# An antibody Fv against the helical face of LacA

The binder covers a mostly helical surface, nonpolar in the middle and charged at the rim, on galactose-6-phosphate isomerase subunit LacA from Clostridium acetobutylicum.

Target sequence: MKIAIGADTDGFELKEHLKNYLKSKGIEVIDKTPEKGINLVKSASLVAQAVMNKEADRAVAIDEYGAGSFMVGAKHKGIICAEVSDEHSAKMTSQHNSANMLAIGAGIVGKRLAEGMLDAYIAEKYAGGRHQIRVDMLNKML

Starting Fv: VH: QVQLVQSGAEVKKPGASVKVSCKAFGYIFEIMAIHWVRQAPGQGLEWVGWIIPDVGLTNYAQKFQGRVTMTRDTSISTAYMELSRLRSDDTAVYYCARFDLRRMKLDIWGQGTMVTVSS VL: DIQMTQSPSSVSASVGDRVTIACRASESVRLNLNWYQQRPGKAPQLLIYAASKLHSGVPSRFSGSGSGTDFTLTINSLQPEDFATYYCQQAASPNLTFGGGTKLEIK

Backbone model:
């Protein structure tokens, strides 16, 4: 799984933290905003485009509230963007809405909660793969 | 000073089109959205849609989908809203407003453009 | 779309009164709720954003409260210039919606 990550100035510190966190868990991370100072429209667009262009499987955009990155991301073709602020919402949006982009507010969530949100979001992707294996086994029995 | 200056009033017949302009001053036009909001006489505010000038992304209220087109010219810091197949119930004041995506607020409004649709 | 319901639709009050205006969203908008003032013949002006934050230059007699679905605008010690229509507006969705407005009239 490849994750594109990006942030505006307000989200940059949290982005750097989450990038290192994801790498520590063996996740390939593509940082679309490696330098601080990119505006919200560009940061959200760059990570959305990474998913549209199949450079990444999922995108994470971070700004102060998350709502701006959600608004920008949601209007990119093929992007299902969710704004999340807790682990349950991150789980549900992956499970029920097939979200390929998250918007997170650095002024809303702390580092530990953001880690848990990403863990829940990633785990629901792998649950889909496990479900497919069951279906394949049943088909082979027929 | 930060301001939005709109084009002047328009009188149109049913079936025509109208294009309203909104010129921005005193800020970086590309990095904030422009929303269009209309108000029929004696009525409340009705959101029409938005454009993000940097990338040209648009979003329209379902009611206007297929009749409205929002564009911009970043070289002159100007946003446009074009509404086609006009009807009498499109008579309204059309506002442009700057939307601060970081704070999620419509913080600067244009003066409004009256569009009158009458036979 | 997220439906925004304002109440009352109009209110009459005297200078010095305390006025409250309610706004309800059909689903949670968290803190993404703004309030605008529109004086007769003028464009709307931002009063409050993020449910409770005063916009620059707005008098402290205005306050906002609430989160999720239920929000309140309060005007303490009503002044003559507060005669206007007030709108709530959510920005939790890319499709912005406004409340129906509350017209504040001087008794």
């Amino acid at each position: 799984m490849k994750i594109a990550i990006g942030a505006d100035t307000d989200g940059f510190e949290l982005k750097e933290h989450l990038k290192n966190y994801l790498k520590s868990k063996g996740i390939e991370v593509i940082d679309k905003t490696p330098e601080k100072g990119i505006n919200l429209v560009k940061s959200a667009s760059l990570v959305a485009q990474a998913v549209m262009n199949k450079e990444a499987d999922r995108a994470v955009a971070i700004d102060e509230y998350g709502a701006g990155s959600f608004m920008v991301g949601a209007k990119h073709k093929g992007i299902i963007c969710a704004e999340v602020s807790d682990e349950h919402s991150a789980k549900m949006t992956s499970q029920h809405n097939s979200a390929n982009m998250l918007a997170i507010g650095a002024g809303i969530v702390g580092k530990r909660l953001a880690e848990g949100m990403l863990d829940a979001y990633i785990a629901e992707k792998y649950a889909g793969g496990r479900h497919q294996i069951r279906v394949d086994m049943l088909n082979k029995m027929l | 000073q930060v301001q939005l200056v709109q084009s002047g009033a328009e009188v149109k017949k049913p079936g025509a089109s109208v294009k309203v302009s909104c010129k921005a001053f005193g800020y970086i036009f590309e990095i904030m959205a422009i929303h269009w909001v209309r108000q029929a006489p004696g009525q409340g505010l009705e959101w029409v849609g938005w454009i993000i000038p940097d990338v040209g992304l648009t979003n329209y209220a379902q009611k206007f989908q297929g009749r409205v087109t929002m564009t911009r010219d970043t070289s002159i810091s100007t946003a446009y809203m074009e509404l086609s197949r006009l009807r009498s119930d499109d008579t309204a004041v059309y506002y442009c407003a700057r939307f601060d995506l970081r704070r999620m607020k419509l913080d600067i409004w244009g003066q409004g453009t009256m569009v009158t649709v009458s036979s | 779309d997220i439906q925004m319901t304002q109440s009352p639709s109009s209110v009459s009050a005297s200078v010095g009164d305390r006025v409250t205006i309610a706004c309800r969203a059909s689903e949670s908008v968290r803190l993404n709720l703004n309030w605008y003032q529109q004086r007769p013949g003028k464009a709307p002006q931002l009063l409050i954003y993020a449910a409770s934050k005063l916009h620059s230059g707005v008098p402290s007699r205005f306050s906002g409260s609430g989160s999720g679905t239920d929000f309140t605008l309060t005007i303490n010690s009503l002044q003559p210039e507060d005669f206007a229509t007030y709108y709530c507006q959510q920005a939790a969705s890319p499709n912005l919606t406004f409340g129906g407005g509350t017209k504040l009239e001087i008794k």

All structures and changes in binding here are computed, not measured. HC and LC mark the binder's heavy and light chains, each numbered sequentially. Every mutant is built on and compared with the template, the best design so far.

## The rim of the site

Problem: LC Ala92 grazes target Phe70 and Glu83, while LC Pro94 rests on target Phe70 and Met71. What follows from Ala92 to Lys with Pro94 to Leu?

Solution: The predicted effect is strongly negative. No reliable pose emerges to explain it.

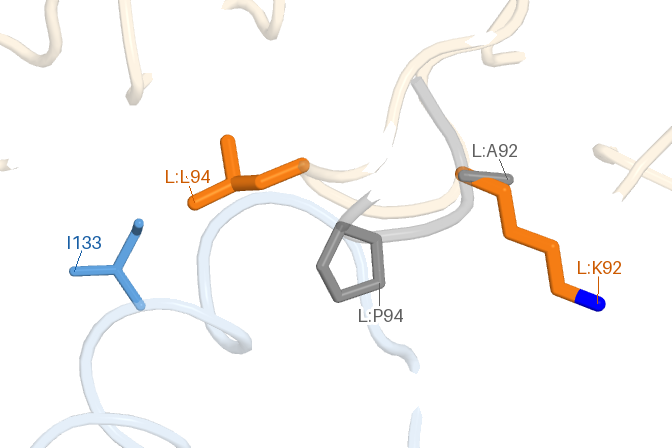
LC Ala92 to Lys and Pro94 to Leu, with old side chains gray, new ones orange and target Ile133 blue. In every panel, a dashed line is a polar contact in that particular model; the description keeps to bonds found in a majority of the models.

Problem: What if LC Ala92 to Leu accompanies Pro94 to Leu instead?

Solution: This too is expected to reduce affinity greatly, and leaves no dependable pose. The shared Leu94 is a suspect, but neither mutant isolates it.

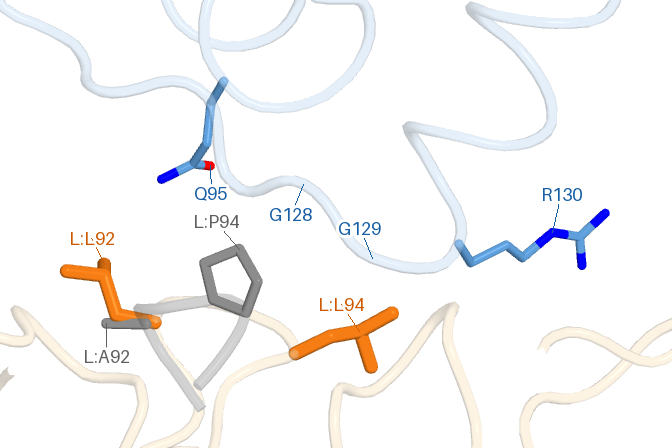
LC Ala92 to Leu and Pro94 to Leu, with target Gln95 and Arg130.

Problem: HC Val55 lies against target Val41, and LC Arg30 forms a salt bridge with target Glu83. How does HC Val55 to Tyr fare with LC Arg30 to Gly and Ala92 to Lys?

Solution: The predicted effect is probably negative. Tyr55 meets target Val41 and Ser45 and hydrogen-bonds to Lys42, while LC Lys92 takes over the bridge. HC Met104 loses target Met71, which may offset these gains.

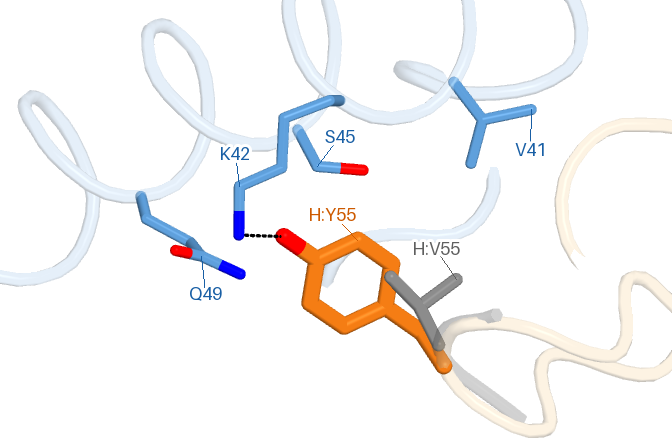
HC Val55 to Tyr, with target Val41, Lys42, Ser45 and Gln49.

## The HC loops over the helices

Problem: HC Leu101 nestles against target Leu40, Gly68 and Met71, and LC Asn32 brushes target Ala67 and Glu83. What of Leu101 to Thr with Asn32 to Val?

Solution: The pair is predicted to be very harmful, with no trustworthy pose. Small, polar threonine may cover this nonpolar patch poorly, though Val32 could contribute.

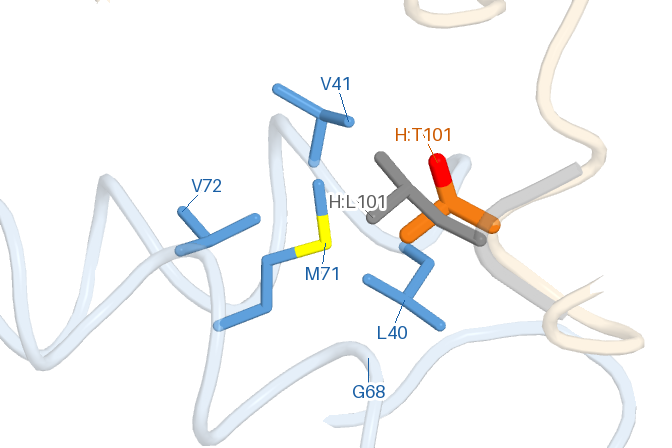
HC Leu101 to Thr, with target Leu40, Gly68 and Met71.

Problem: HC Asp54 scarcely reaches target Val41, and LC Leu31 has no lasting contact. What do Asp54 to Tyr and Leu31 to Phe do?

Solution: They are expected to enhance affinity, and both enter the template. Tyr54 lies on target Val41 and Lys42, while Phe31 finds no steady partner. HC Ile52 gains target Val72 and HC Leu57 gains target Lys75, though HC Val55 leaves target Val41. A ring plausibly covers this helix better than a carboxylate.

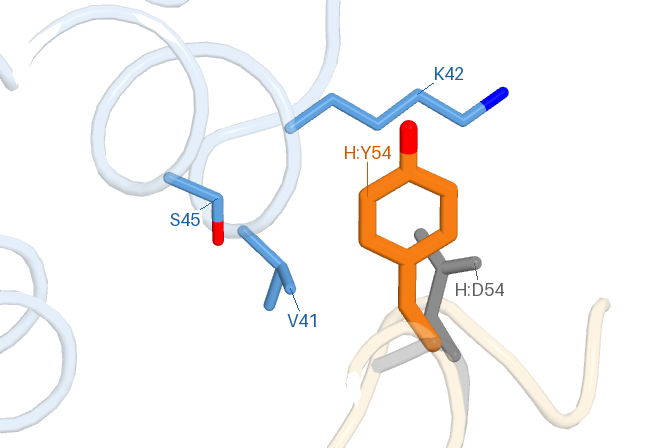
HC Asp54 to Tyr, with target Val41, Lys42 and Ser45.

Problem: HC Thr58 skims target Lys75, and HC Met104 contacts target Ala67 and Met71. How about Thr58 to Trp with Met104 to Val?

Solution: The predicted effect is negative. Trp58 stays marginal, and Val104 touches target Tyr65 and Ala67. Both it and HC Trp50 lose target Met71, a likely cost.

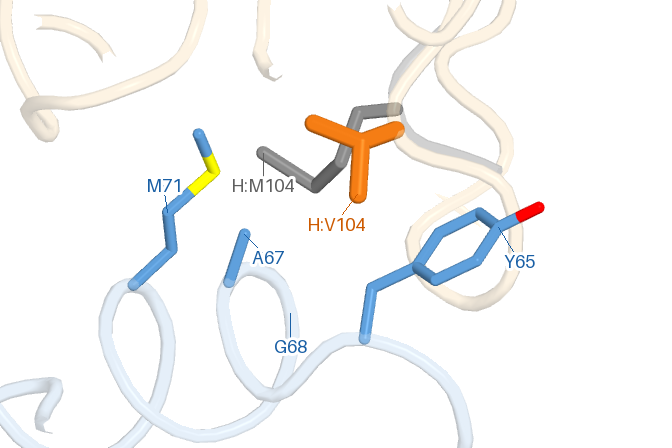
HC Met104 to Val, with target Tyr65, Ala67 and Met71.

Problem: HC Asn59 leans on and hydrogen-bonds to target Lys75, while LC Glu27 has no steady partner. What comes of Asn59 to Glu with Glu27 to Leu?

Solution: This mutant is expected to reduce affinity sharply, although Glu59 forms a salt bridge with target Lys75. HC Phe99 and Leu101 lose target Met71, and HC Arg103 loses target Tyr65. The charge pair apparently cannot repay that packing.

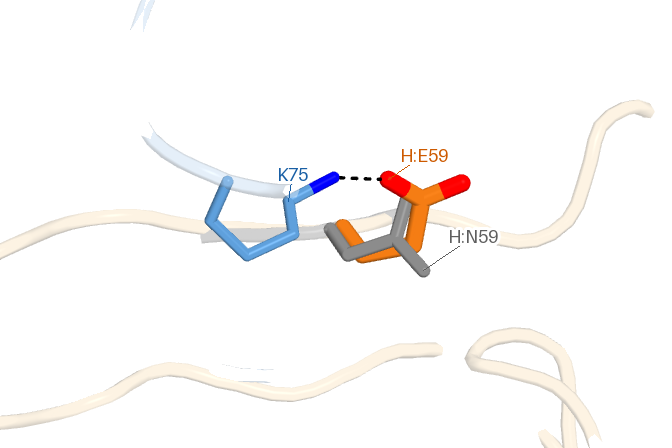
HC Asn59 to Glu, with target Lys75.

Problem: HC Ile52 sits on target Val41 and Val72, and LC Ser93 grazes target Met71. What happens with Ile52 to Lys and Ser93 to Ile?

Solution: They are predicted to be very harmful, and the pose is uncertain. Placing a charge between valines may be responsible.

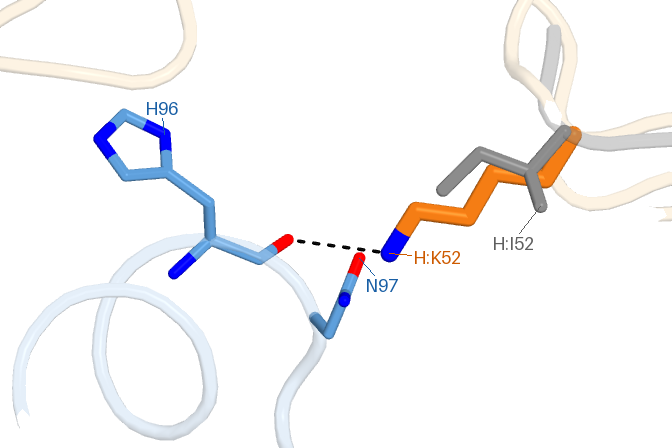
HC Ile52 to Lys, with target His96 and Asn97.

## Around target Phe70

Problem: LC Arg30 now only brushes target Glu83 and Ser85, and LC Pro94 rests on target Phe70. What of Arg30 to Ser with Pro94 to Leu?

Solution: The predicted effect is strongly negative. Without a reliable pose, the cause stays open.

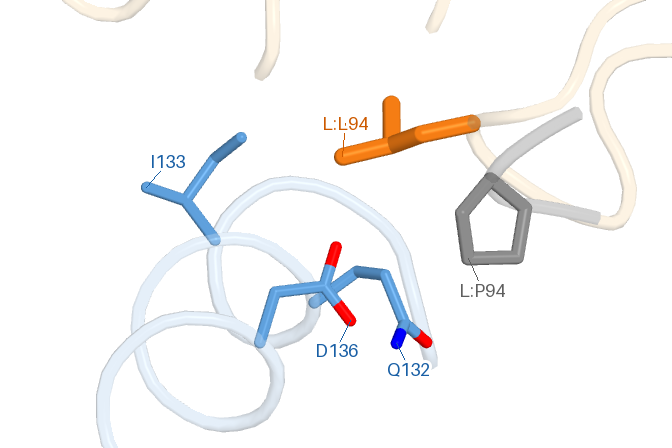
LC Pro94 to Leu, with target Gln132, Ile133 and Asp136.

Problem: HC Ile31 touches target Asn39, and LC Asn95 has no lasting contact. What if HC Ile31 to Asp and LC Asn95 to Ser accompany LC Pro94 to Leu?

Solution: This combination is expected to enhance affinity greatly and becomes the template. Leu94 spans target Phe70, Met71 and Ala74, and Asp31 keeps target Asn39. HC Tyr54 adds target Ser45, while HC Ile52 leaves target Val41. Leucine suits that nonpolar patch, but its earlier showings suggest that it needs the right company, perhaps Ser95.

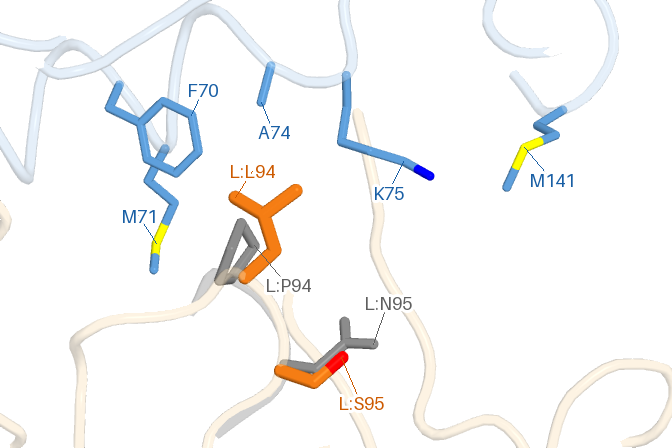
LC Pro94 to Leu and Asn95 to Ser, with target Phe70, Met71 and Ala74.

## CDR-H3 and CDR-H1

Problem: HC Arg103 pairs with target Asp10 and lies on Tyr65, which LC Lys53 skims. How do Arg103 to Lys and Lys53 to Ile fare?

Solution: They are predicted to be harmless but no help, so the template stays. Lys103 bridges to target Glu64, and Ile53 has no steady contact. One salt bridge seems to substitute for another.

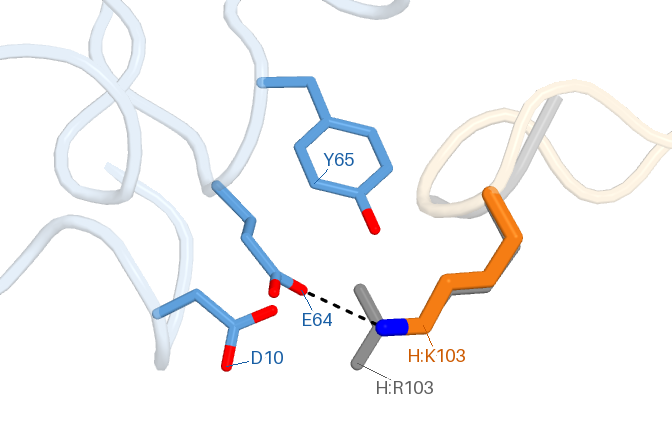
HC Arg103 to Lys, with target Asp10, Glu64 and Tyr65.

Problem: HC Asp31 touches target Asn39, and HC Leu101 covers target Leu40, Gly68 and Met71. What follows from Asp31 to Glu with Leu101 to Phe?

Solution: The pair is expected to reduce affinity. Glu31 hydrogen-bonds to target Asn39, and Phe101 adds target Val41 and Val72. Yet HC Leu57, Arg102 and Arg103 lose target Lys75, Leu40 and Asp10 respectively, so the added bulk may displace neighbors.

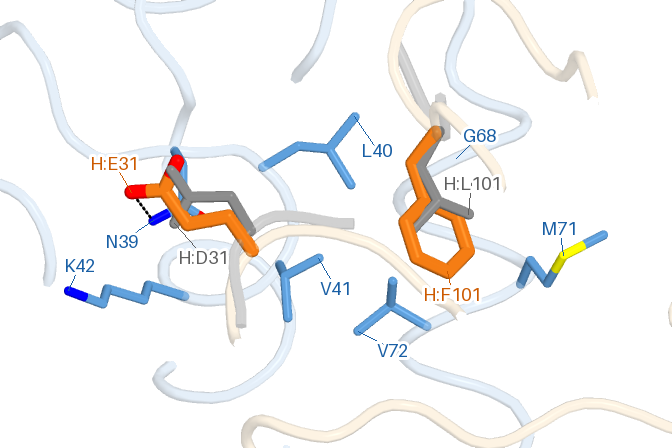
HC Asp31 to Glu and Leu101 to Phe, with target Asn39, Leu40 and Met71.

Problem: With HC Asp31 on target Asn39 and LC Arg30 just reaching target Glu83 and Ser85, what do Asp31 to Ser and Arg30 to Ile do?

Solution: They are predicted to be very harmful and give no dependable pose. Either lost charge could matter.

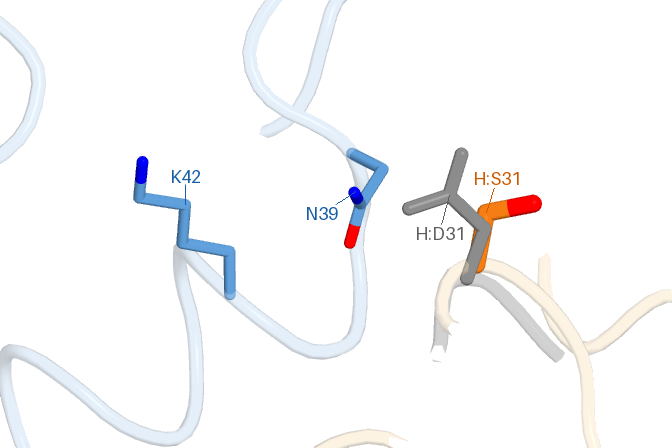
HC Asp31 to Ser, with target Asn39 and Lys42.

Problem: HC Phe99 presses on target Met71. What if Phe99 to Leu joins HC Asp31 to Glu?

Solution: The predicted effect is negative. Leu99 keeps target Met71 and Glu31 hydrogen-bonds to target Asn39. However, HC Tyr54 loses target Lys42 and Ser45, and HC Arg102 loses target Leu40, suggesting a looser hold on that helix.

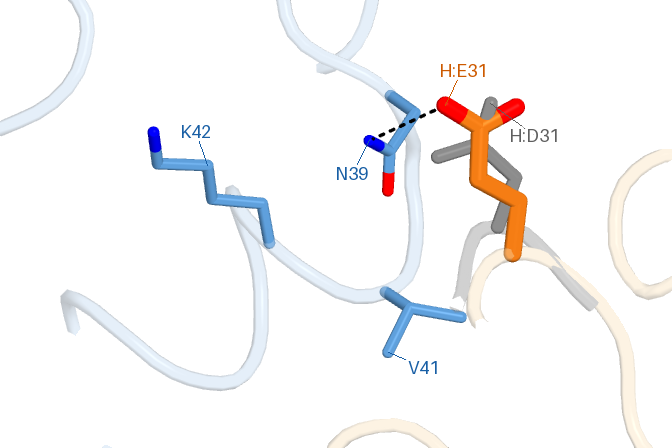
HC Asp31 to Glu, with target Asn39, Val41 and Lys42.

## Around target Met71 and Tyr65

Problem: HC Ile52 contacts target Val72, and LC Phe31 now lies against target Tyr65 and Ile108. What of Ile52 to Leu with Phe31 to Val?

Solution: These replacements are expected to reduce affinity greatly. Leu52 keeps target Val72, but Val31 has no steady contact, HC Arg103 loses target Asp10 and Tyr65, and HC Leu57 loses target Lys75. The missing ring is the likelier cause, though it is not isolated.

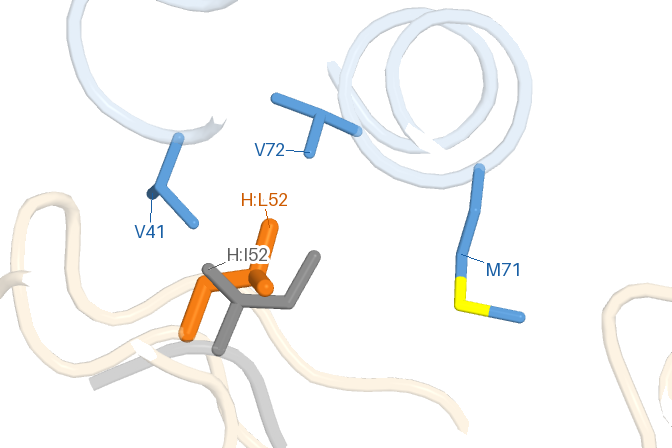
HC Ile52 to Leu, with target Val41, Met71 and Val72.

Problem: HC Met32 grazes target Val41, as LC Leu96 does target Met71. How about Met32 to Tyr with Leu96 to Phe?

Solution: The pair is predicted to be slightly helpful and joins the template. Tyr32 remains marginal, while Phe96 settles against target Met71, probably thanks to its longer reach.

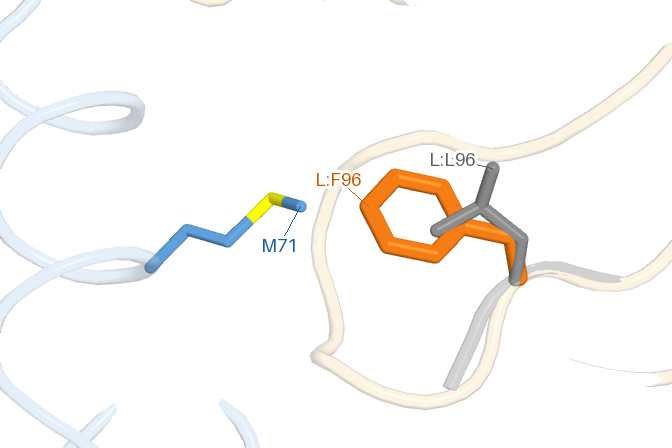
LC Leu96 to Phe, with target Met71.

Problem: HC Arg103 holds target Asp10 and Tyr65, and LC Ala92 now lacks a steady partner. What comes of Arg103 to His with Ala92 to Leu?

Solution: The predicted effect is about neutral, and the template stays. His103 only skims target Tyr65, and Leu92 makes no lasting contact. LC Lys53 gains a hydrogen bond to target Tyr65, while HC Asp31 and Asn59 lose theirs. The contacts do not explain this tolerance.

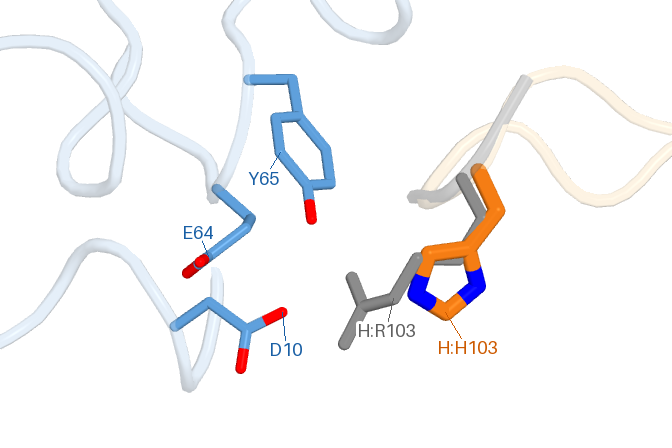
HC Arg103 to His, with target Asp10, Glu64 and Tyr65.

## The whole interface

The best design is predicted to bind far better than the start. It carries HC Asp31, Tyr32 and Tyr54 with LC Phe31, Leu94, Ser95 and Phe96.

Final Fv: VH: QVQLVQSGAEVKKPGASVKVSCKAFGYIFEDYAIHWVRQAPGQGLEWVGWIIPYVGLTNYAQKFQGRVTMTRDTSISTAYMELSRLRSDDTAVYYCARFDLRRMKLDIWGQGTMVTVSS VL: DIQMTQSPSSVSASVGDRVTIACRASESVRFNLNWYQQRPGKAPQLLIYAASKLHSGVPSRFSGSGSGTDFTLTINSLQPEDFATYYCQQAASLSFTFGGGTKLEIK

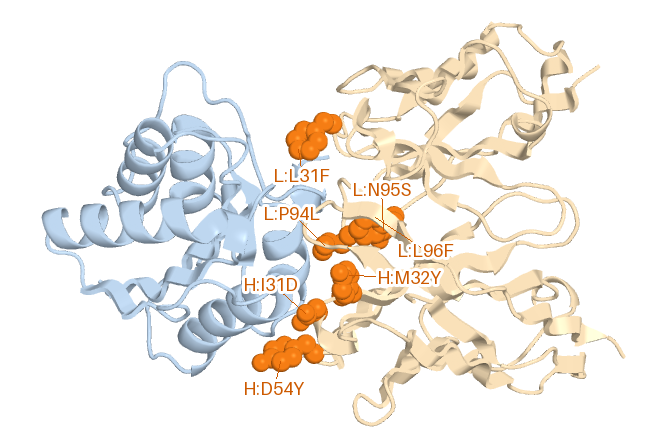
The final complex, with the target pale blue, the binder pale orange and side chains that differ from the start as orange spheres.

The predictions favor a nonpolar enclosure of target Met71, built from HC Trp50, Ile52, Phe99 and Leu101 with LC Leu94 and Phe96. Leu94 is favored only in designs that also have LC Ser95 and HC Asp31. Aromatic rings suit the flanks, with HC Tyr54 over target Val41 and Lys42, and LC Phe31 against target Tyr65 and Ile108.

At the rim, the favored design sets HC Asp31, Asn59 and Arg102 against target Asn39, Lys75 and Asp10 respectively, and LC Arg30 against target Glu83. HC position 103 tolerates lysine or histidine.

Because replacements come in groups, individual blame is tentative. Still, the predictions argue against charge at HC position 52, a polar or bulkier residue at HC 101, shrinking HC Met104 or LC Phe31, removing LC Arg30, and gaining a salt bridge at the expense of packing around target Met71.